Scientist: The target is a nucleotide-binding universal stress protein of the UspA family, from Carboxydocella: MKKILVAVDGSRHSDKALKAVKDLLRLNDSLAITVLYVIDIPNNVLAHQAGEISPAVFEEQARINAETVLARARDFFRIDGFEVQTLSKYGHPATVICKVAEYEGYDMIVVGSRGLGAVKGLFMGSISSKVAHLAPCPVLIVK

The starting binder is a nanobody: QVQLQESGGGLVQPGGSLRLSCAASGTSISSLIIGWYRQAPGKERELVASIFRSGRIFYAESVEGRFTISRDNVKNTLYLQMNSLKPEDTAMYYCRDTITDSWGQGTQVTVSS

Co-folded model of the target and the binder:
């Protein structure tokens, strides 16, 4: 096992996923870690109306937020001397996570059980459920 | 259980040198991810330098080129050679095993005219 993909969205649950990956690095510091943030732009934002935020402005804010989350993730690992790669991609999170894992040859996907994108009251987030179903490799779901 | 004991701290003038030692017991130092952290008054504890099981070394940008971390597997001891010391290097220095989150008691380094 050499390459691990951990997906994050800035939520408390994705922070727990980062902690679990750091624990794996403590056991084996040869692991190659990539932290992935998926930028998902909702269809209702794309259907811009007068007085609403334009798709271009929304996309810029989403991109800035992605960089903020990824920078914090790098700092979380670097405080203990671990270096990780970061990556952001556009699309539907579960689809993008599984495609990146397949096409880039990751050995494991790590995700939180829930995320910010889940509508309030959802038990296990729809993203983590879909990833567990569609993944081309083992999935660690961190509660 | 890993036990760690630091020594070698003291008062030095700017530009001076010190060598810190951390004696490990309870396990072989080569099986640890072991390093030096420091905490200045009123500041958060920060990683200074670390050495991994493989022998790979990490240095904080603020100390790179001035500090050298090493370990002696026969003596089971971690070292930090600190050269070209600056007032901002003043801190309590700790040895830490990252795997078990074990800390030594700390040794004070004070850089002052």
């Amino acid at each position: 096992m050499k390459k691990i993909l951990v997906a994050v969205d800035g939520s408390r649950h994705s922070d727990k996923a980062l902690k679990a990956v750091k624990d794996l690095l403590r056991l084996n510091d040869s692991l190659a870690i990539t932290v992935l943030y998926v930028i998902d732009i909702p269809n209702n934002v794309l259907a811009h109306q007068a007085g609403e935020i334009s798709p271009a402005v929304f996309e810029e804010q989403a991109r800035i937020n992605a960089e903020t989350v990824l920078a914090r993730a790098r700092d979380f690992f670097r405080i203990d001397g671990f270096e990780v790669q970061t990556l952001s991609k556009y699309g539907h999170p579960a689809t993008v996570i599984c495609k990146v894992a397949e096409y880039e040859g990751y050995d494991m996907i790590v995700v939180g059980s829930r995320g910010l994108g889940a509508v309030k009251g959802l038990f296990m987030g729809s993203i983590s459920s879909k990833v567990a179903h569609l993944a081309p490799c083992p999935v660690l779901i961190v509660k | 259980q890993v036990q760690l004991q630091e020594s070698g701290g003291g008062l030095v003038q700017p530009g001076g040198s010190l060598r810190l030692s951390c004696a490990a017991s309870g396990t072989s130092i080569s099986s640890l991810i072991i390093g030096w952290y420091r905490q200045a008054p009123g500041k958060e504890r920060e990683l200074v330098a670390s050495i991994f099981r493989s022998g790979r070394i990490f240095y904080a940008e603020s100390v790179e080129g001035r500090f050298t971390i090493s370990r002696d597997n026969v003596k089971n001891t971690l070292y930090l050679q600190m050269n070209s010391l600056k007032p901002e290097d003043t801190a309590m220095y700790y040895c830490r095993d990252t795997i078990t989150d074990s800390w030594g008691q700390g040794t004070q380094v004070t850089v002052s005219s």

How does it sit?

Colleague: It covers two target stretches, Arg26 to Ser30 and Arg78 to Phe82, numbering each chain sequentially. Its CDR2 loop spans both, while Arg96 in CDR3 forms a salt bridge with target Asp80. All structures and binding changes here are predictions, not measurements.

Scientist: What about serine in place of binder Phe52, which touches target Asp29, Gly81 and Phe82, and phenylalanine in place of Thr98, which touches target Arg26 and Asp80?

Colleague: The pair is predicted to impair binding. No reliable pose emerges, and neither edit can be singled out.

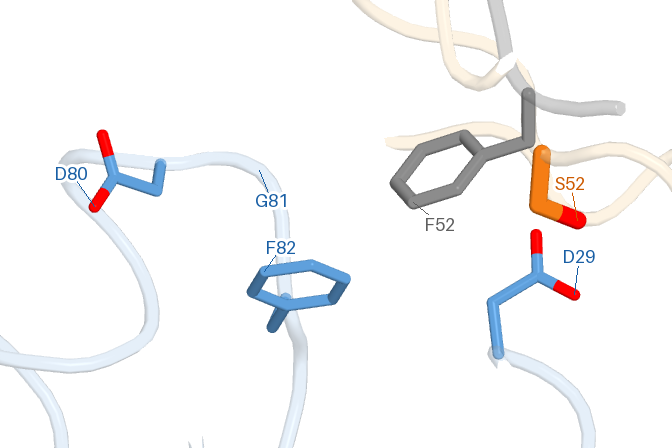
Serine in place of Phe52 near target Asp29, Gly81 and Phe82, with the old side chain gray, the new orange and target residues blue. Here and below, any dashes link polar atoms that lie close in one sampled model; a bond that most other predictions lack is treated as absent in the text.

Scientist: Take valine in place of Phe52, valine in place of Thr98, and isoleucine in place of Ser54, which grazes target Asp29.

Colleague: Predicted binding is stronger, so this variant becomes the reference for further edits. Val52 keeps target Asp29, Val98 keeps Asp80, and Ile54 reaches Ser30. Binder Tyr37 and Arg53 gain hydrogen bonds to target Ile79 and Asp29, respectively, perhaps outweighing the contacts lost.

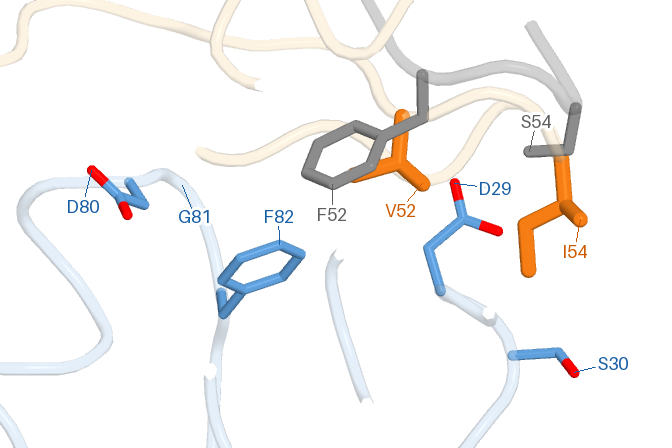
Valine in place of Phe52 and isoleucine in place of Ser54, near target Asp29 and Ser30.

Scientist: And phenylalanine in place of Ser50, which skims target Gly81, with tyrosine in place of Phe58, which rests on target Arg78?

Colleague: That is expected to hurt greatly, and the binder cannot be placed reliably. A ring at 50 may lack room.

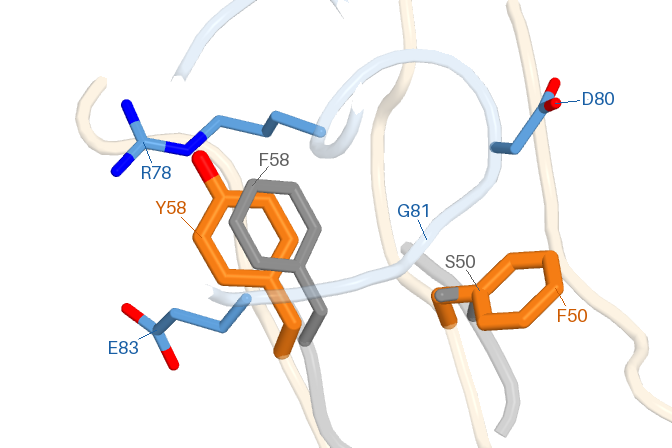
Phenylalanine in place of Ser50 and tyrosine in place of Phe58, near target Arg78 and Gly81.

Scientist: Glutamine in place of Ser50, with alanine in place of Val52, which contacts target Asp29?

Colleague: Predicted binding is far weaker, with no clear pose. Crowding at 50 or lost packing at 52 could contribute.

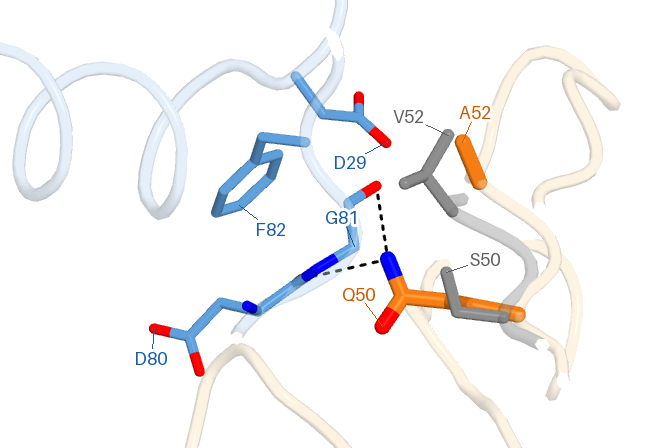
Glutamine in place of Ser50 and alanine in place of Val52, near target Asp29 and Gly81.

Scientist: Lysine in place of both Ser50 and Arg96, the partner of target Asp80?

Colleague: This is expected to be a much weaker binder, of uncertain placement. Lysine keeps the charge at 96 but lacks arginine's forked, hydrogen-bonding tip, though the edit at 50 might suffice.

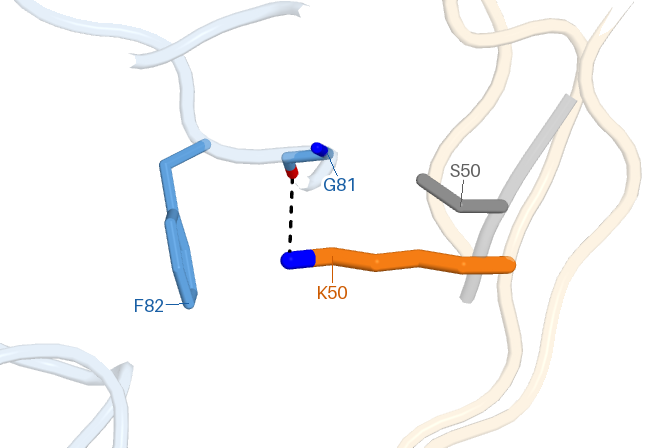
Lysine in place of Ser50, near target Gly81 and Phe82.

Scientist: Binder Arg53 hydrogen-bonds to target Arg26's backbone and forms a salt bridge with target Asp29. Consider serine in place of Arg53, histidine in place of Ile54, against target Ser30, and proline in place of Ile99, which brushes target Arg26.

Colleague: Together they are predicted to impair binding severely. No dependable pose results; losing arginine's bonds is one plausible cause.

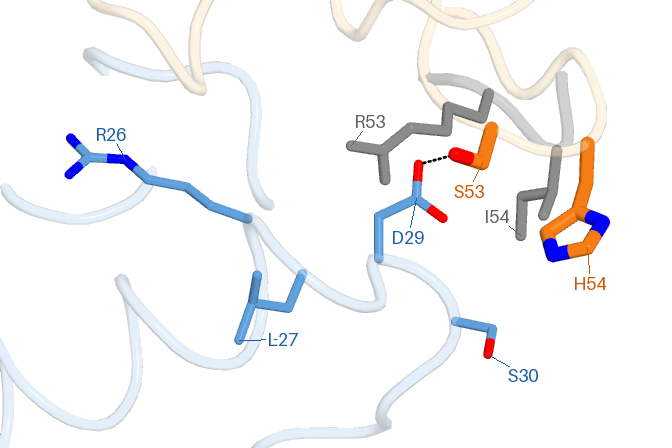
Serine in place of Arg53 and histidine in place of Ile54, near target Arg26, Asp29 and Ser30.

Scientist: What of valine in place of Phe58, against target Arg78, and glutamine in place of Tyr59, which has no lasting contact?

Colleague: They are expected to help, and both join the reference. Val58 meets target Gly81 and Glu83, Gln59's backbone hydrogen-bonds to target Arg78, and Ile54 adds target Asp29. The backbone bond suggests this stretch settles closer, though either edit could be responsible.

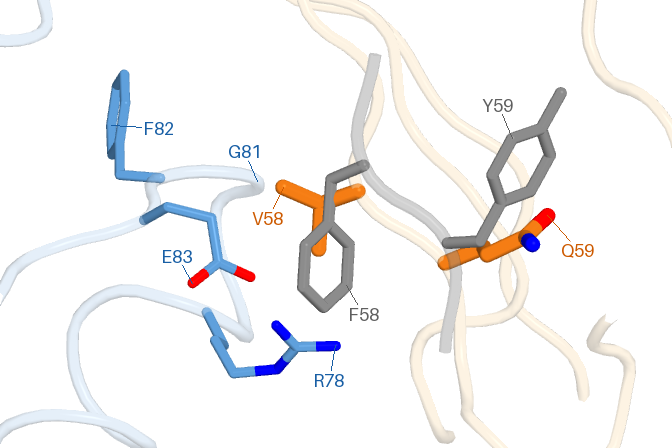
Valine in place of Phe58 and glutamine in place of Tyr59, near target Arg78, Gly81 and Glu83.

Scientist: Binder Ile54 now touches target Asp29 and Ser30, Val58 touches Gly81 and Glu83, and Arg96 pairs with Asp80. Suppose phenylalanine in place of Ile54, asparagine in place of Val58 and tyrosine in place of Arg96.

Colleague: Predicted binding is much weaker, without a trustworthy pose. Tyrosine cannot keep the salt bridge, which may be part of the cost.

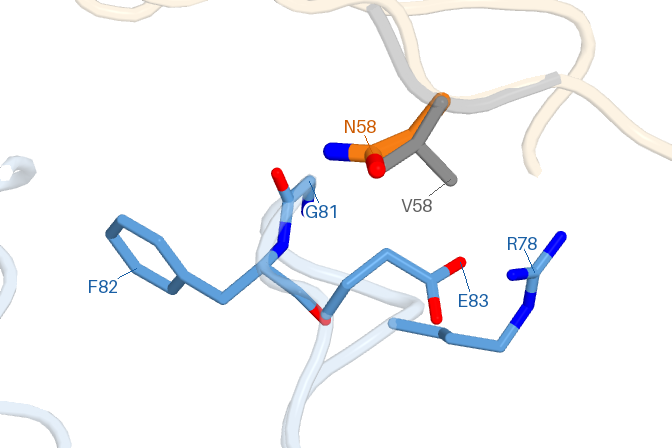
Asparagine in place of Val58, overlaid on the reference pose near target Gly81 and Glu83.

Scientist: Just lysine in place of Val52, which lies against target Asp29 and Phe82?

Colleague: It is expected to hurt badly. Lys52 hydrogen-bonds to target Asp29's backbone but leaves Phe82, and binder Ile54 loses its packing. The long, charged chain probably unsettles the loop.

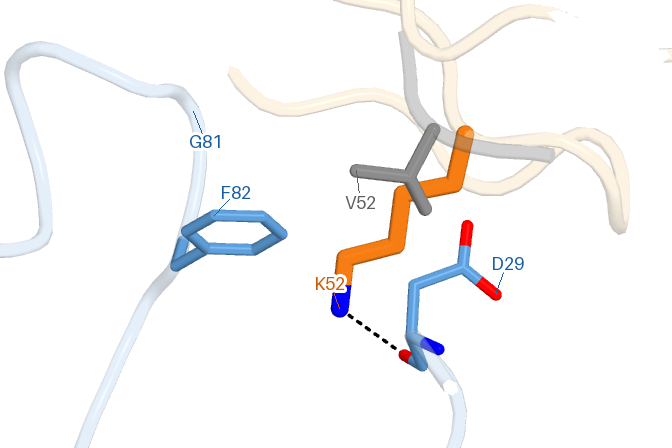
Lysine in place of Val52, near target Asp29 and Phe82.

Scientist: And tyrosine in place of that same Val52?

Colleague: This edit is predicted to improve binding and enters the reference. Tyr52 keeps target Asp29 and Phe82 and hydrogen-bonds to Glu83's backbone, while binder Ser50 gains a bond to target Gly81's backbone. Tyrosine seems to combine a ring for packing with a well-placed hydroxyl.

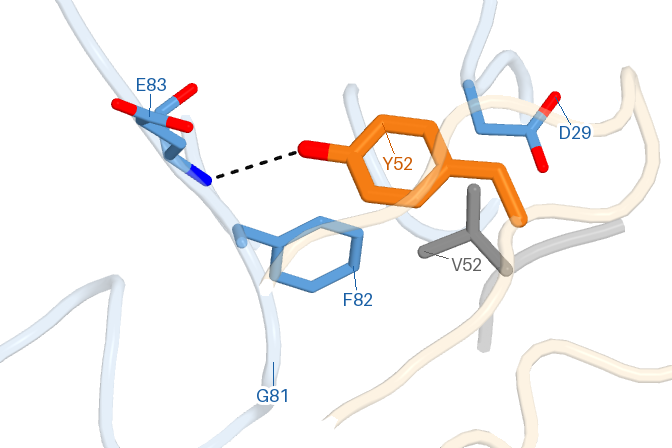
Tyrosine in place of Val52, near target Asp29, Phe82 and Glu83.

Scientist: How about phenylalanine in place of that Tyr52, tyrosine in place of Ile33, which also touches target Asp29 and Phe82, and lysine in place of Arg96, bonded to target Ile79 and Asp80?

Colleague: A far weaker binder is expected, with no settled pose. The missing hydroxyl, added bulk at 33 or altered salt bridge could each matter.

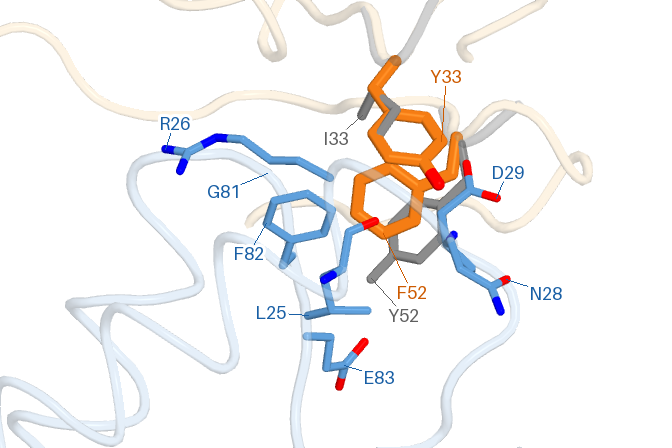
Tyrosine in place of Ile33 and phenylalanine in place of Tyr52, overlaid on the reference pose near target Asp29, Phe82 and Glu83.

Scientist: Phenylalanine in place of Val98, which sits against target Asp80?

Colleague: It is predicted to impair binding sharply. Phe98 keeps Asp80 and adds target Gly81, but binder Ile99 loses target Arg26. The ring may displace its neighbor, though the contacts hardly explain so large a drop.

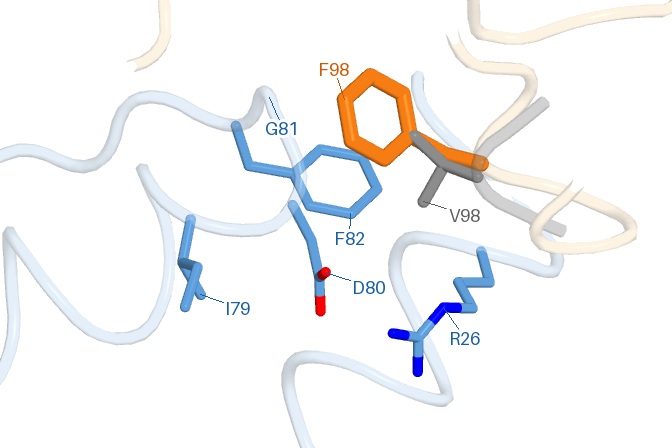
Phenylalanine in place of Val98, near target Arg26, Asp80 and Gly81.

Scientist: Lysine in place of Ile54, which covers target Asp29 and Ser30?

Colleague: Predicted binding is far weaker. Lys54 trades that packing for a hydrogen bond to target Ser30, and binder Ser50 loses target Gly81, although Tyr52 picks it up. Nonpolar packing apparently matters more here than a positive charge near aspartate.

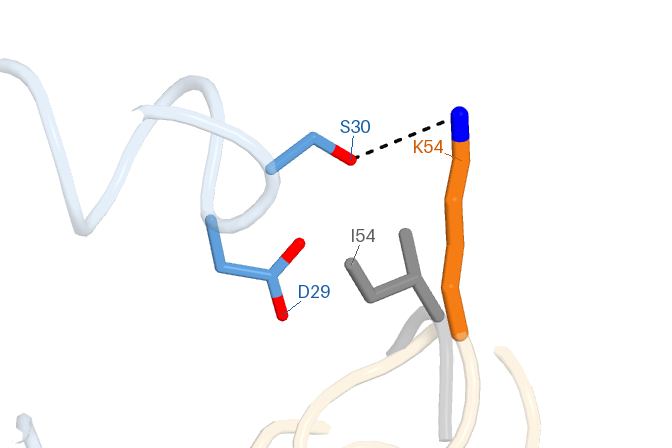
Lysine in place of Ile54, near target Asp29 and Ser30.

Scientist: Take histidine in place of Ser50, lysine in place of Tyr52 and asparagine in place of Val98, whose target partners include Gly81, Glu83 and Asp80, respectively.

Colleague: The combination is expected to hurt greatly and yields no credible pose. Lysine at 52, already unfavorable alone, probably contributes.

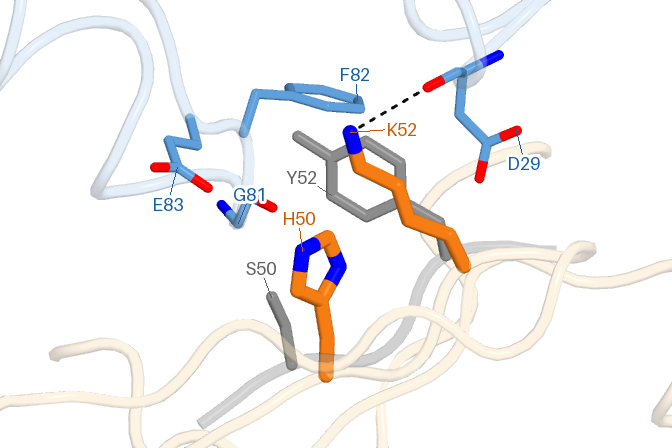
Histidine in place of Ser50 and lysine in place of Tyr52, near target Gly81 and Glu83.

Scientist: And tyrosine in place of Ser50, leucine in place of Arg53 and proline in place of Val58? Their target partners include Gly81, Asp29 and Glu83, respectively.

Colleague: That variant is expected to be a much weaker binder, its position unresolved. It may combine crowding, a lost salt bridge and a strained backbone.

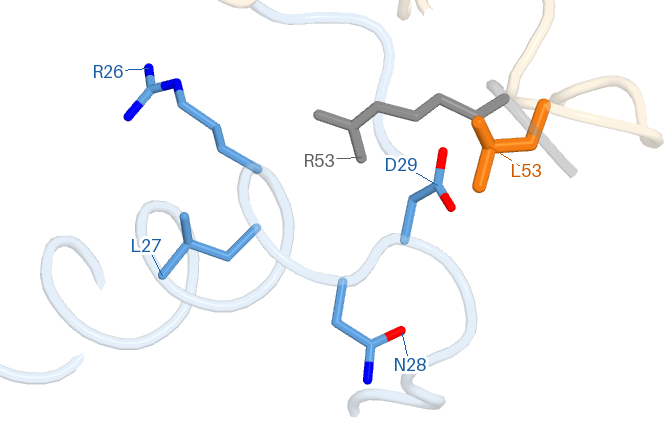
Leucine in place of Arg53, overlaid on the reference pose near target Arg26 and Asp29.

Scientist: What about only lysine in place of Ser50, which bonds to target Gly81's backbone?

Colleague: That alone is predicted to impair binding severely, leaving no reliable pose. Every larger residue tried here accompanies a large predicted loss, suggesting a tight space.

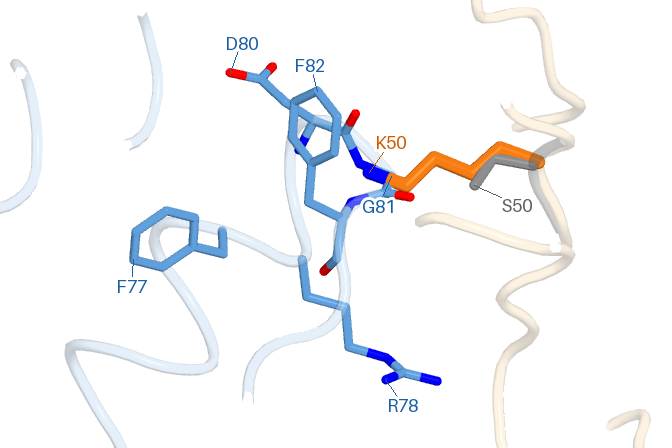
Lysine in place of Ser50, overlaid on the reference pose near target Asp80 and Gly81.

Scientist: Methionine in place of the binder's own Ser30, which has no stable contact, and leucine in place of Ile99, against target Arg26?

Colleague: Predicted binding is essentially unchanged, so the reference stays. Met30 finds no steady partner and Leu99 keeps Arg26, consistent with a conservative swap.

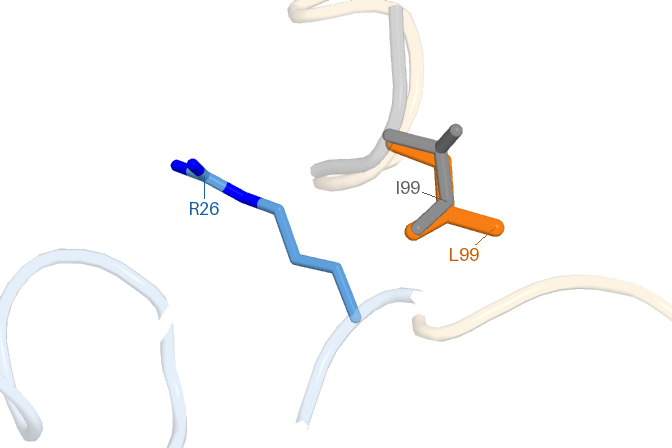
Leucine in place of Ile99, near target Arg26.

Scientist: Alanine in place of Tyr52, phenylalanine in place of Arg53 and lysine in place of Ile54, all touching target Asp29?

Colleague: These are expected to hurt considerably. No convincing pose appears, plausibly because the loop gives up packing and polar bonds together.

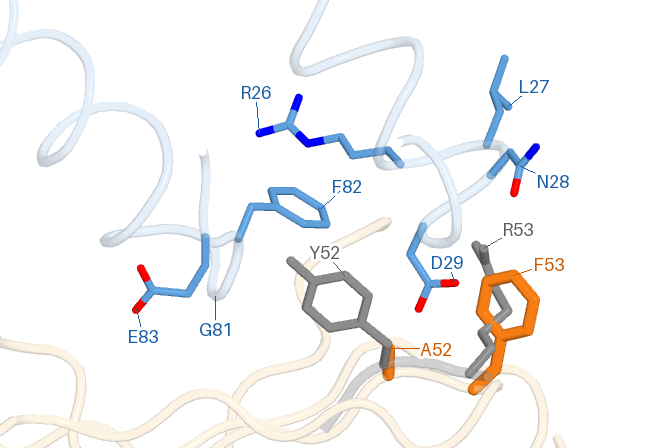
Alanine in place of Tyr52 and phenylalanine in place of Arg53, near target Arg26, Asp29 and Glu83.

Scientist: Which design comes out best?

Colleague: The current reference: QVQLQESGGGLVQPGGSLRLSCAASGTSISSLIIGWYRQAPGKERELVASIYRIGRIVQAESVEGRFTISRDNVKNTLYLQMNSLKPEDTAMYYCRDVITDSWGQGTQVTVSS

It carries tyrosine in place of Phe52, isoleucine in place of Ser54, valine in place of Phe58, glutamine in place of Tyr59 and valine in place of Thr98. Predicted binding is far stronger than at the start, with moderate confidence in the interface.

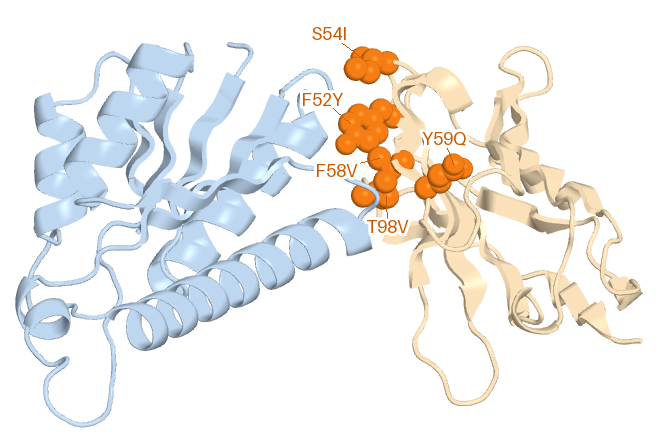
The whole final complex, target pale blue and binder pale orange, with side chains that differ from the start as orange spheres.

Scientist: So what does this target want?

Colleague: The predictions favor hydrogen bonds to its backbone, compact packing, and arginines facing its Asp29 and Asp80. On the binder, single edits support small serine at 50, tyrosine at 52, nonpolar isoleucine at 54 and compact valine at 98. Arg53 and Arg96 supply the salt bridges, Val58 adds packing and Gln59 a backbone bond, though these four change only alongside other edits. The predictions argue against bulk at 50, phenylalanine at 98, and lysine at 50, 52 or 54, however inviting the nearby acidic residues look.